Target, a DUF5678 domain-containing protein from Cyanophyceae (possibly a single domain of it): MNTHTPETYIEAMRTALSSGDFNKAQQLSVEALEHYPDNEDIKKCAYILAPAKVTSVKRDDIDRVGWKKSREWISKQRRERHYLNQWVGVRDGELLATGSSLDEVVDQIGDTKDVLLTVIY

Starting binder, an antibody Fv: VH: QVQLQQSGPGLVKPSQTLSLTCGISGDSSSSSILFYNWLRQSPSRGLEWLGRTSFNPLKRNDYAVSMKSRITINPDTSRNQFSLQLNSVTPEDTAVYYCARLSVSLGPSGLERDMVWGRGTLVTVSS VL: QSVLTQPPSASGTPGQRVTISCSGSSSYIERSDINWYQQVPGKPPKLLIYYDNKRPSGVSDRFSGSKSGTSASLAISGLQSEDEADYYCEAEPRTPYRSVFGGGTKLTVL

Predicted complex (target, then binder):
Amino acid sequence: MNTHTPETYIEAMRTALSSGDFNKAQQLSVEALEHYPDNEDIKKCAYILAPAKVTSVKRDDIDRVGWKKSREWISKQRRERHYLNQWVGVRDGELLATGSSLDEVVDQIGDTKDVLLTVIY
Amino acid sequence: QVQLQQSGPGLVKPSQTLSLTCGISGDSSSSSILFYNWLRQSPSRGLEWLGRTSFNPLKRNDYAVSMKSRITINPDTSRNQFSLQLNSVTPEDTAVYYCARLSVSLGPSGLERDMVWGRGTLVTVSS
Amino acid sequence: QSVLTQPPSASGTPGQRVTISCSGSSSYIERSDINWYQQVPGKPPKLLIYYDNKRPSGVSDRFSGSKSGTSASLAISGLQSEDEADYYCEAEPRTPYRSVFGGGTKLTVL
């Protein structure tokens, strides 16, 4: 149920940043990238605001099977509308932490090696 | 107006640690994402990016591949400054070192960038 | 041996249009953002062009950037003696994030 264009997403992110709400800007960037994955401005905004989630790149030294399980777990939660508006950290398809901000999740997990960090919108 | 003021020694002996500090003064936009960079310039290597730190909630640092085993960049927000430490220097590390502040803001038609550079500090690595 | 190749020098006369090229592999040119910097002797570099073709506030519209395939270009129209400087291209690949510079082009205004 996306009511945004790329331009209105950018305006919403800007408004959130101007009010000091980094968490909202980051949440919007994750949502915007899902709806407009090929829009260059959206890709740049998402990279700047939430780089750990948008810059996660498969490498030979990454657990590829675990990463795929984590992406599938997240997709399932979005379809089933679980953990809405919460940040999650997932490793090897297993939920490690949830929180209202990215910092909360990172602090709970500690070692974020191979952890997929994103928000469920 | 944002200004950058560099400090640190101009002469370092081989095998020691090069340590520089960059102070930040002036207004700063609350709607911008800030990156604090270190770069250097020499006749033999030209202009080189060394690394950066950002105020992203993840507190991410990015370093040049060639430097990542020797470099540390630390922010010090209580003093409005950030530092560079480069371990195990050799004469090939002789250069003018720059700090630079990149500001990225979300304008009406996408991302906008503005960049402010320090004046540079010549660091000579010699016995 | 930079991964970005610029001509070491360029020249023009006042009023002319000059272009400065920056070439590299598709991973550095096509799939990366390209920025351009001016460095007047004795001063630090100054950002002229970012994201291939955008200008920061306060930069003259005589400066323009473009990108095609494995090459990026900086154009300077209406050349002035104050444009005599070194010009560097920069690429910013994101996977992982890094910044790389070309070797620079010395522009002489004759």

The site was a largely helical surface of the target. Residues are numbered sequentially along each chain, not by an antibody numbering scheme. In the starting model, heavy-chain Leu106 in CDR-H3 lay against target Ile10, Met13, Arg14, Leu17 and Cys45, and heavy-chain Leu111 against target Lys44 and Cys45. In CDR-H1, heavy-chain Ser31, Ile33 and Phe35 together covered target Leu17, Ser18, Phe22, Ile48 and Leu49. In CDR-H2, heavy-chain Pro57 met target Gln26 and heavy-chain Arg60 met target Pro51. Light-chain Asp33, Tyr51 and Arg94 gathered around target Lys44, with Arg94 also resting on target Tyr47.

All structures and binding effects here were computed, so however plausible they look, none was measured. Each round tested one mutation against the baseline, the best design up to that point, which at first was the starting Fv.

With heavy-chain L58F in round 1, the binder was predicted to hold the target about as firmly as before. Leu58, in CDR-H2, had only grazed target Leu102 and Asp103, and the phenylalanine made no consistent contact. Leucine apparently had little to lose here, and the larger ring found nothing to lie against. The mutation was not kept.

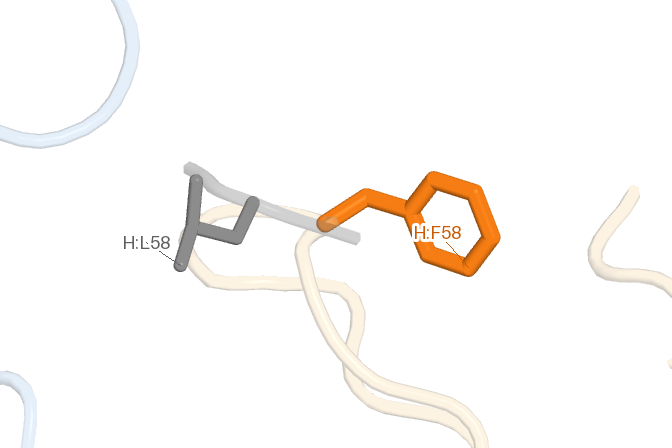
Heavy-chain L58F, with no target residue near enough to draw; close-ups show the old side chain in gray, the new one in orange and target residues in blue. Dashes in these pictures mark polar contacts in a single prediction; the discussion ignores those that don't recur across predictions.

Per the round 2 prediction, heavy-chain R60L appeared to compromise binding. Arg60, in CDR-H2, had rested against target Pro51, whereas the leucine variant could not be placed reliably on the target. Leucine is shorter and has no side-chain hydrogen-bond donors, so the position may have needed arginine's reach or its polar tip. The baseline kept Arg60.

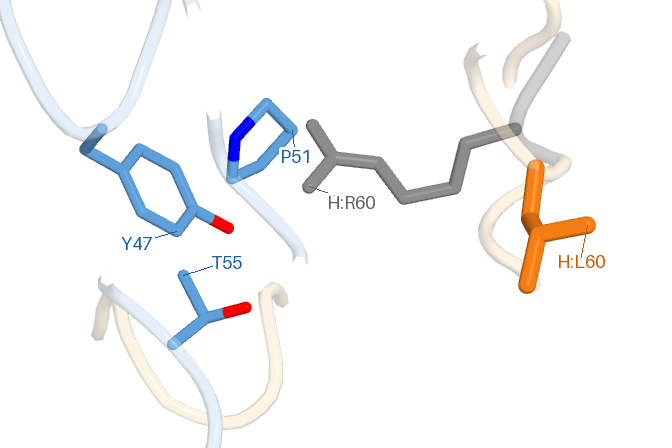
Heavy-chain R60L, overlaid with target Tyr47, Pro51 and Thr55.

When light-chain D33E was introduced into the baseline in round 3, predicted binding was weakened. Asp33, in CDR-L1, had formed a salt bridge with target Lys44, and the glutamate variant had no well-defined binding mode. The charge was conserved, which suggested that geometry mattered too: an extra methylene could carry the carboxylate past its best position. Asp33 stayed.

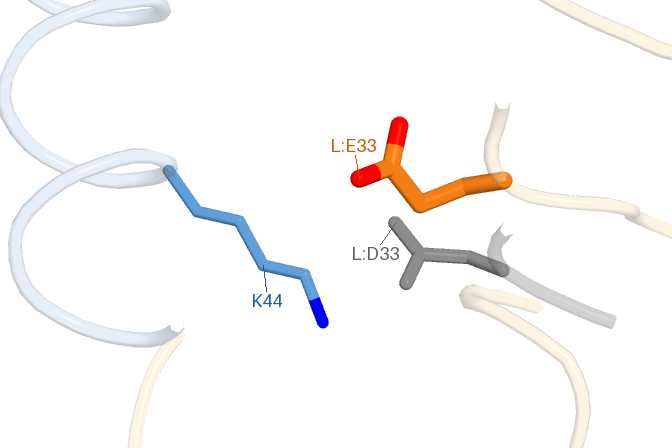
Light-chain D33E beside target Lys44.

In round 4, it seemed from the modelling that the heavy-chain L106H variant bound far less strongly than the baseline. Leu106 had nestled among target Ile10, Met13, Arg14, Leu17 and Cys45, a mostly nonpolar patch. With histidine, the complex became uncertain. A flat, polar imidazole would probably fit this surface poorly and give up hydrogen bonds to water for little in return. The mutation was dropped.

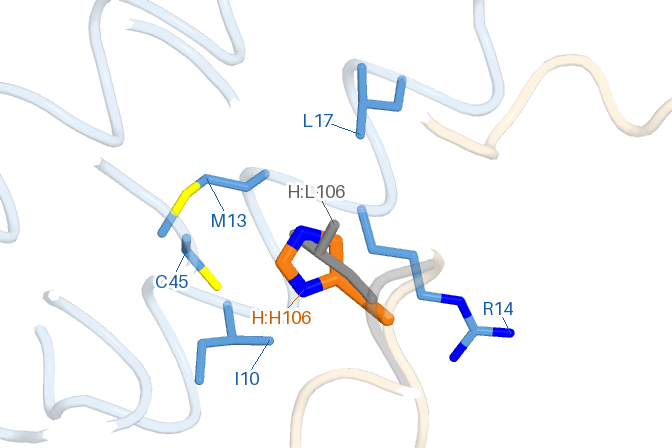
Heavy-chain L106H, overlaid with target Ile10, Met13, Arg14, Leu17 and Cys45.

For heavy-chain L58R in round 5, the computed call was worse. The leucine's faint contact with target Leu102 and Asp103 gave way to a model with no trustworthy placement. An arginine near Asp103 might have been expected to form a salt bridge, but no benefit emerged. Since phenylalanine had been tolerated, charge was a likelier cause than bulk, though the contacts did not settle it. Leu58 remained.

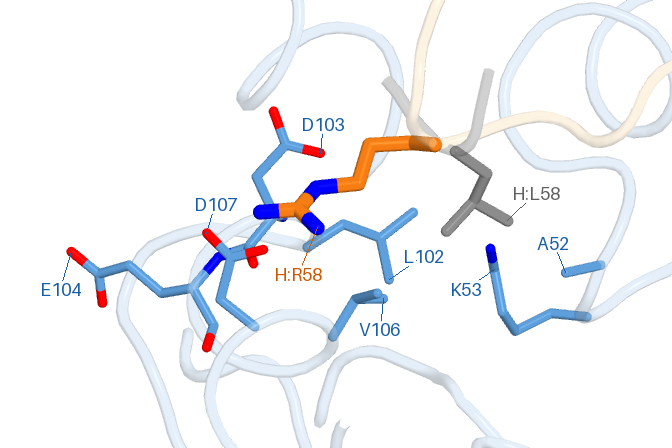
Heavy-chain L58R, overlaid with target residues including Lys53, Leu102, Asp103 and Asp107.

With heavy-chain G110H in round 6, the modelled binder held the target about as firmly as the baseline did. Gly110, in CDR-H3, had just brushed target Ile10 and Asp41. The histidine made no lasting contact, but the Fv shifted on the target. Heavy-chain Leu58 came to lie on target Leu49, and heavy-chain Arg60 met target Ala50 and hydrogen-bonded to its backbone, while heavy-chain Ile33 lost target Leu17. These gains and the loss may have cancelled out, and the mutation was not carried forward.

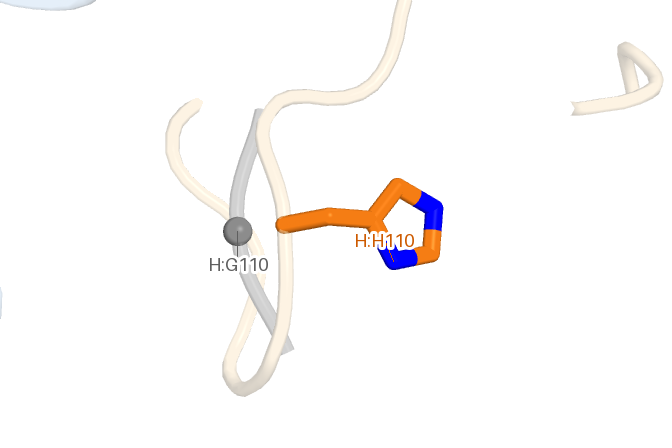
Heavy-chain G110H, with no target residue within drawing range.

Per the round 7 calculation, heavy-chain S109D appeared to compromise binding severely. Ser109, in CDR-H3, had made only glancing contact with target Asp41, and the aspartate variant did not settle into a clear pose. Repulsion between neighboring carboxylates was a plausible cause, as was a change in the loop's shape. Even a residue that hardly met the target could thus be costly to replace. The baseline was unchanged.

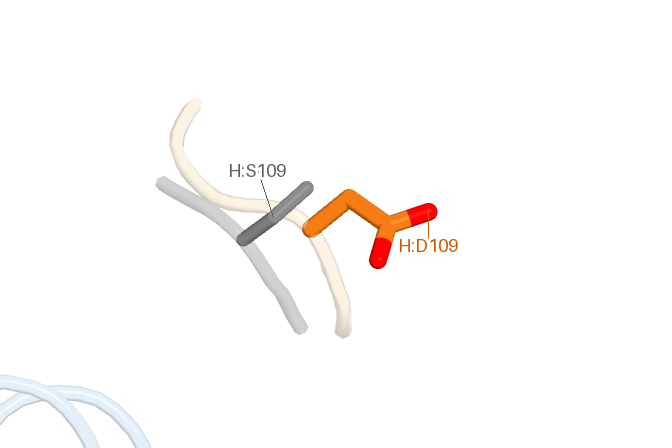
Heavy-chain S109D, with no target residue close enough to show.

When heavy-chain S30P was introduced in round 8, predicted binding was left essentially unchanged. Serine and proline both skimmed target Leu17 and Ser18 from CDR-H1. Proline restricts the backbone and removes an amide hydrogen, but this peripheral position seemed to accept that without gaining from it. Ser30 was retained.

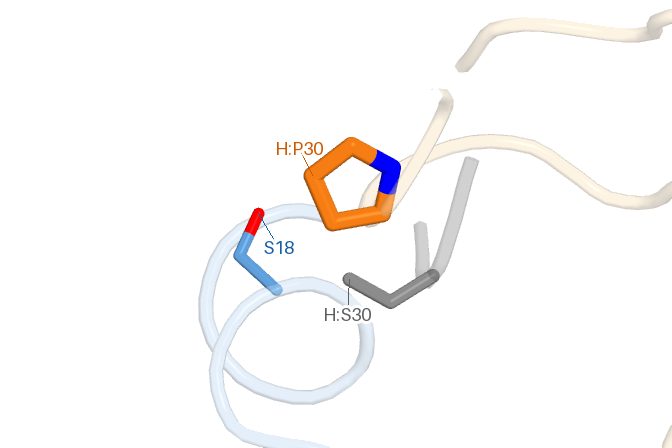
Heavy-chain S30P beside target Ser18.

In round 9, the heavy-chain L111K variant seemed in the prediction to bind much less strongly than the baseline. Leu111 had pressed against target Lys44 and Cys45, while the lysine variant had no dependable pose. Leucine can cover the hydrocarbon stem of a lysine without disturbing its charged tip. The mutation probably sacrificed that fit, and it may also have set like charges side by side. It was discarded.

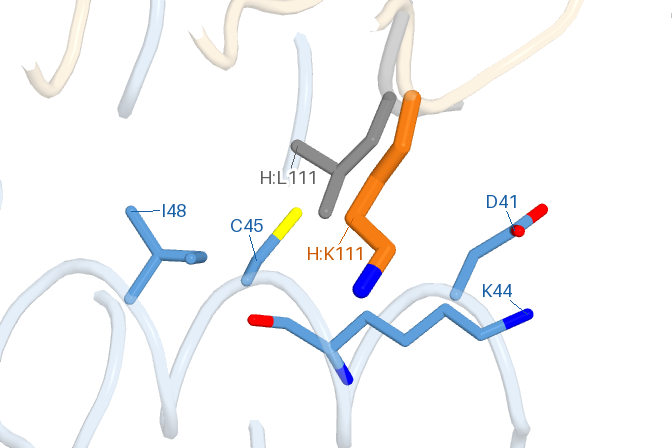
Heavy-chain L111K, overlaid with target Asp41, Lys44, Cys45 and Ile48.

For heavy-chain L111E in round 10, the predicted call was far worse. No convincing complex replaced the one in which leucine lay on target Lys44 and Cys45. Glutamate could in principle have paired with Lys44, so repulsion from that lysine could not account for both results at this position. The loss of a compact nonpolar side chain fitted both. Leu111 stayed.

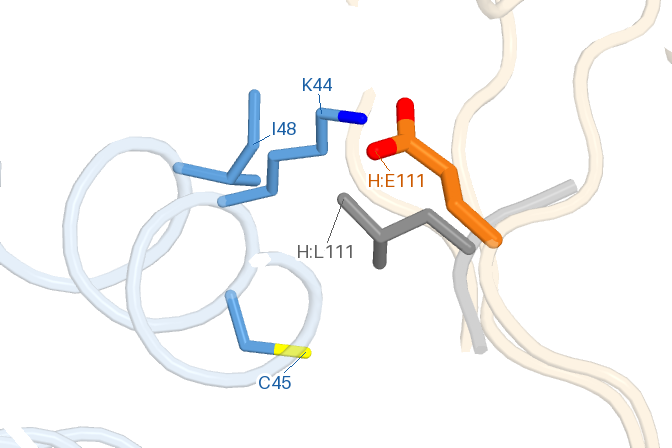
Heavy-chain L111E, overlaid with target Lys44, Cys45 and Ile48.

With light-chain D33T in round 11, the binder was expected to hold the target far less firmly. Neutral threonine could not reproduce the salt bridge from Asp33 to target Lys44, and the variant's position on the target was unresolved. The drop was larger than with glutamate, which suggested that the negative charge mattered most and that aspartate's length placed it best. Asp33 was kept.

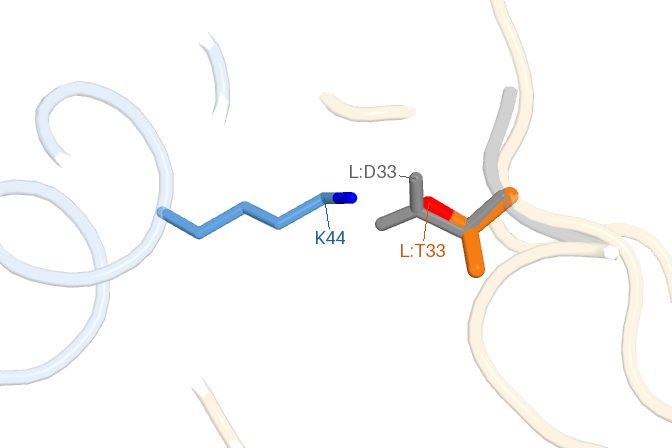
Light-chain D33T, overlaid with target Lys44.

Per the round 12 model, heavy-chain N56D appeared to compromise binding. Asn56, in CDR-H2, had no persistent contact with the target, and the aspartate variant yielded no reliable pose. The mutation preserved size while turning an amide into a carboxylate, but the contacts did not explain the result. It was not adopted.

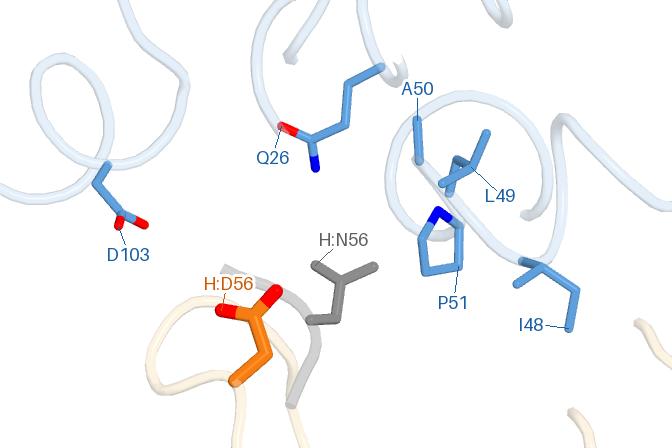
Heavy-chain N56D, overlaid with target residues including Gln26, Leu49, Pro51 and Asp103.

When heavy-chain N56E was introduced in round 13, predicted binding was improved. Like the asparagine, Glu56 made no regular contact with the target. However, heavy-chain Arg60, in the same loop, gained a hydrogen bond to the backbone of target Tyr47. The effect was therefore probably indirect, perhaps through the arrangement of CDR-H2. Negative charge alone could not explain it, given the aspartate result, so glutamate's extra length presumably mattered. The N56E variant became the baseline.

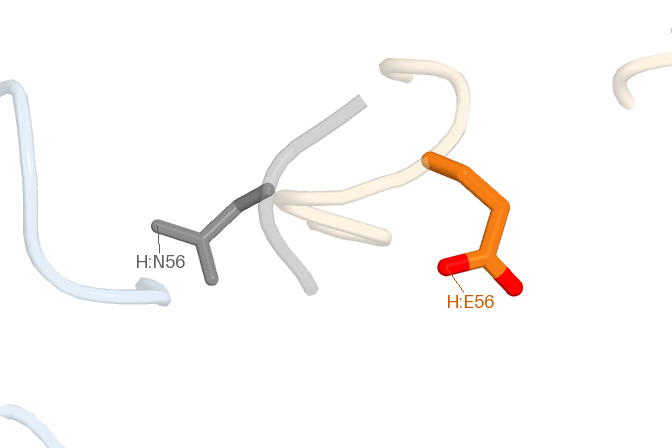
Heavy-chain N56E, with no target residue near enough to appear.

In round 14, it seemed from the computation that the light-chain T95Y variant bound more strongly than the N56E baseline. Thr95, in CDR-L3, had not engaged the target consistently, whereas the tyrosine lay against target Tyr47, Thr55 and Arg59. Neighboring light-chain Pro96 also gained contact with target Ser56, although heavy-chain Leu106 no longer packed against target Arg14. The large ring probably bridged a gap that threonine could not, and tyrosine suits a surface mixing aromatic, polar and charged groups. T95Y joined N56E in the baseline.

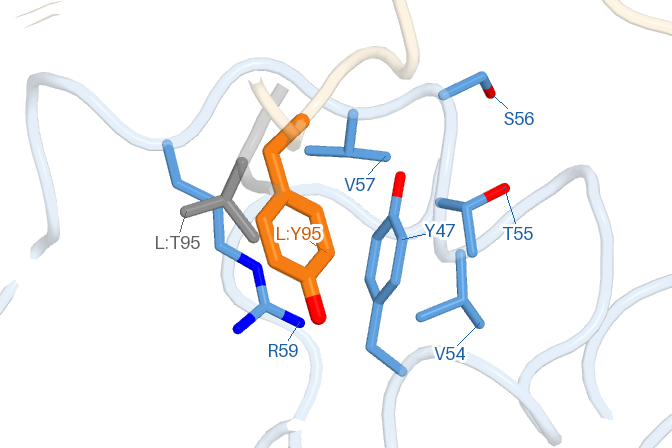
Light-chain T95Y among target residues including Tyr47, Thr55, Ser56 and Arg59.

For heavy-chain L111R in round 15, the modelled call was far worse. Leucine had sat on target Lys44 and Cys45, but the arginine lay against target Tyr47 and Ala52 in a different binding pose. These new contacts evidently did not make up for the original arrangement. As with lysine and glutamate, a charged side chain seemed unable to fill leucine's nonpolar role. The mutation was not kept.

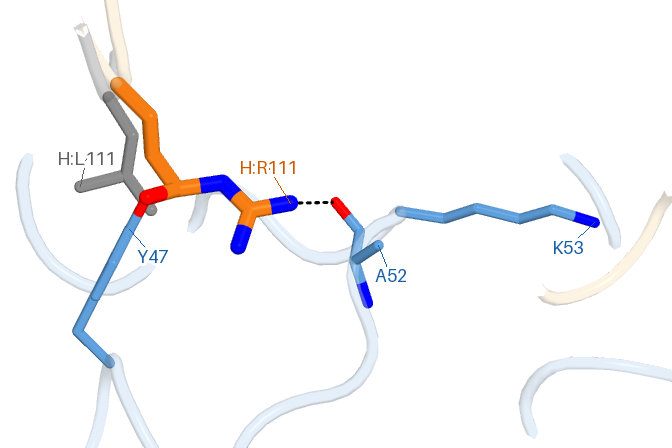
Heavy-chain L111R, overlaid with target Tyr47, Ala52 and Lys53.

The best design overall carried heavy-chain N56E and light-chain T95Y: VH: QVQLQQSGPGLVKPSQTLSLTCGISGDSSSSSILFYNWLRQSPSRGLEWLGRTSFEPLKRNDYAVSMKSRITINPDTSRNQFSLQLNSVTPEDTAVYYCARLSVSLGPSGLERDMVWGRGTLVTVSS VL: QSVLTQPPSASGTPGQRVTISCSGSSSYIERSDINWYQQVPGKPPKLLIYYDNKRPSGVSDRFSGSKSGTSASLAISGLQSEDEADYYCEAEPRYPYRSVFGGGTKLTVL

It was predicted to bind far better than the starting Fv, with moderate confidence in the interface. In its model, heavy-chain Arg60 hydrogen-bonded to the backbone of target Tyr47 and Ala50 and lay along target Pro51, Ala52 and Thr55. Heavy-chain Leu106 kept its nonpolar contacts and made a backbone hydrogen bond to target Arg14. Heavy-chain Pro57 and Leu58 met target Phe22, and light-chain Arg94, Tyr95 and Tyr97 surrounded target Tyr47.

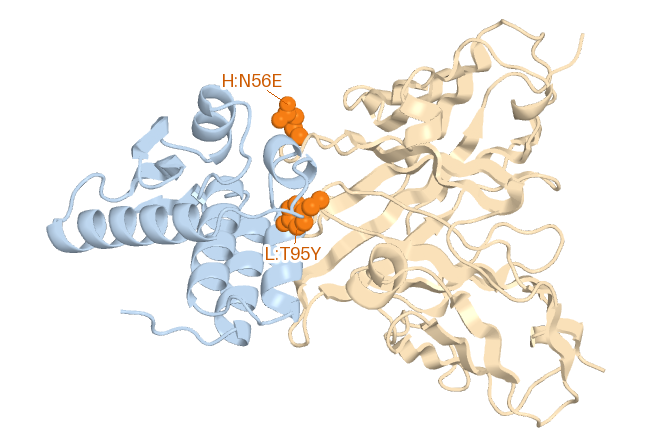
The final complex, with the target in pale blue, the binder in pale orange and the side chains that differ from the start as orange spheres.

For this target, the predictions favored a nonpolar core with well-placed polar groups around it. They favored leucine at heavy-chain 106 for the patch of target Ile10, Met13, Leu17 and Cys45, and at heavy-chain 111 for target Lys44 and Cys45. Heavy-chain Ile33, Phe35 and Val104 added nonpolar cover on target Ile48, though they were never varied. Around this core, the predictions preferred a short acid at light-chain 33 for target Lys44, arginine at heavy-chain 60 for the target backbone at Tyr47 and Ala50, and tyrosine at light-chain 95 for target Tyr47, Thr55 and Arg59. Glutamate at heavy-chain 56 seemed to help indirectly.

The predictions argued against lengthening or neutralizing light-chain Asp33. On the heavy chain, they disfavored histidine at 106, either charge at 111, aspartate at 56 or 109, arginine at 58 and leucine at 60. The peripheral heavy-chain mutations S30P, L58F and G110H were tolerated but brought no predicted gain.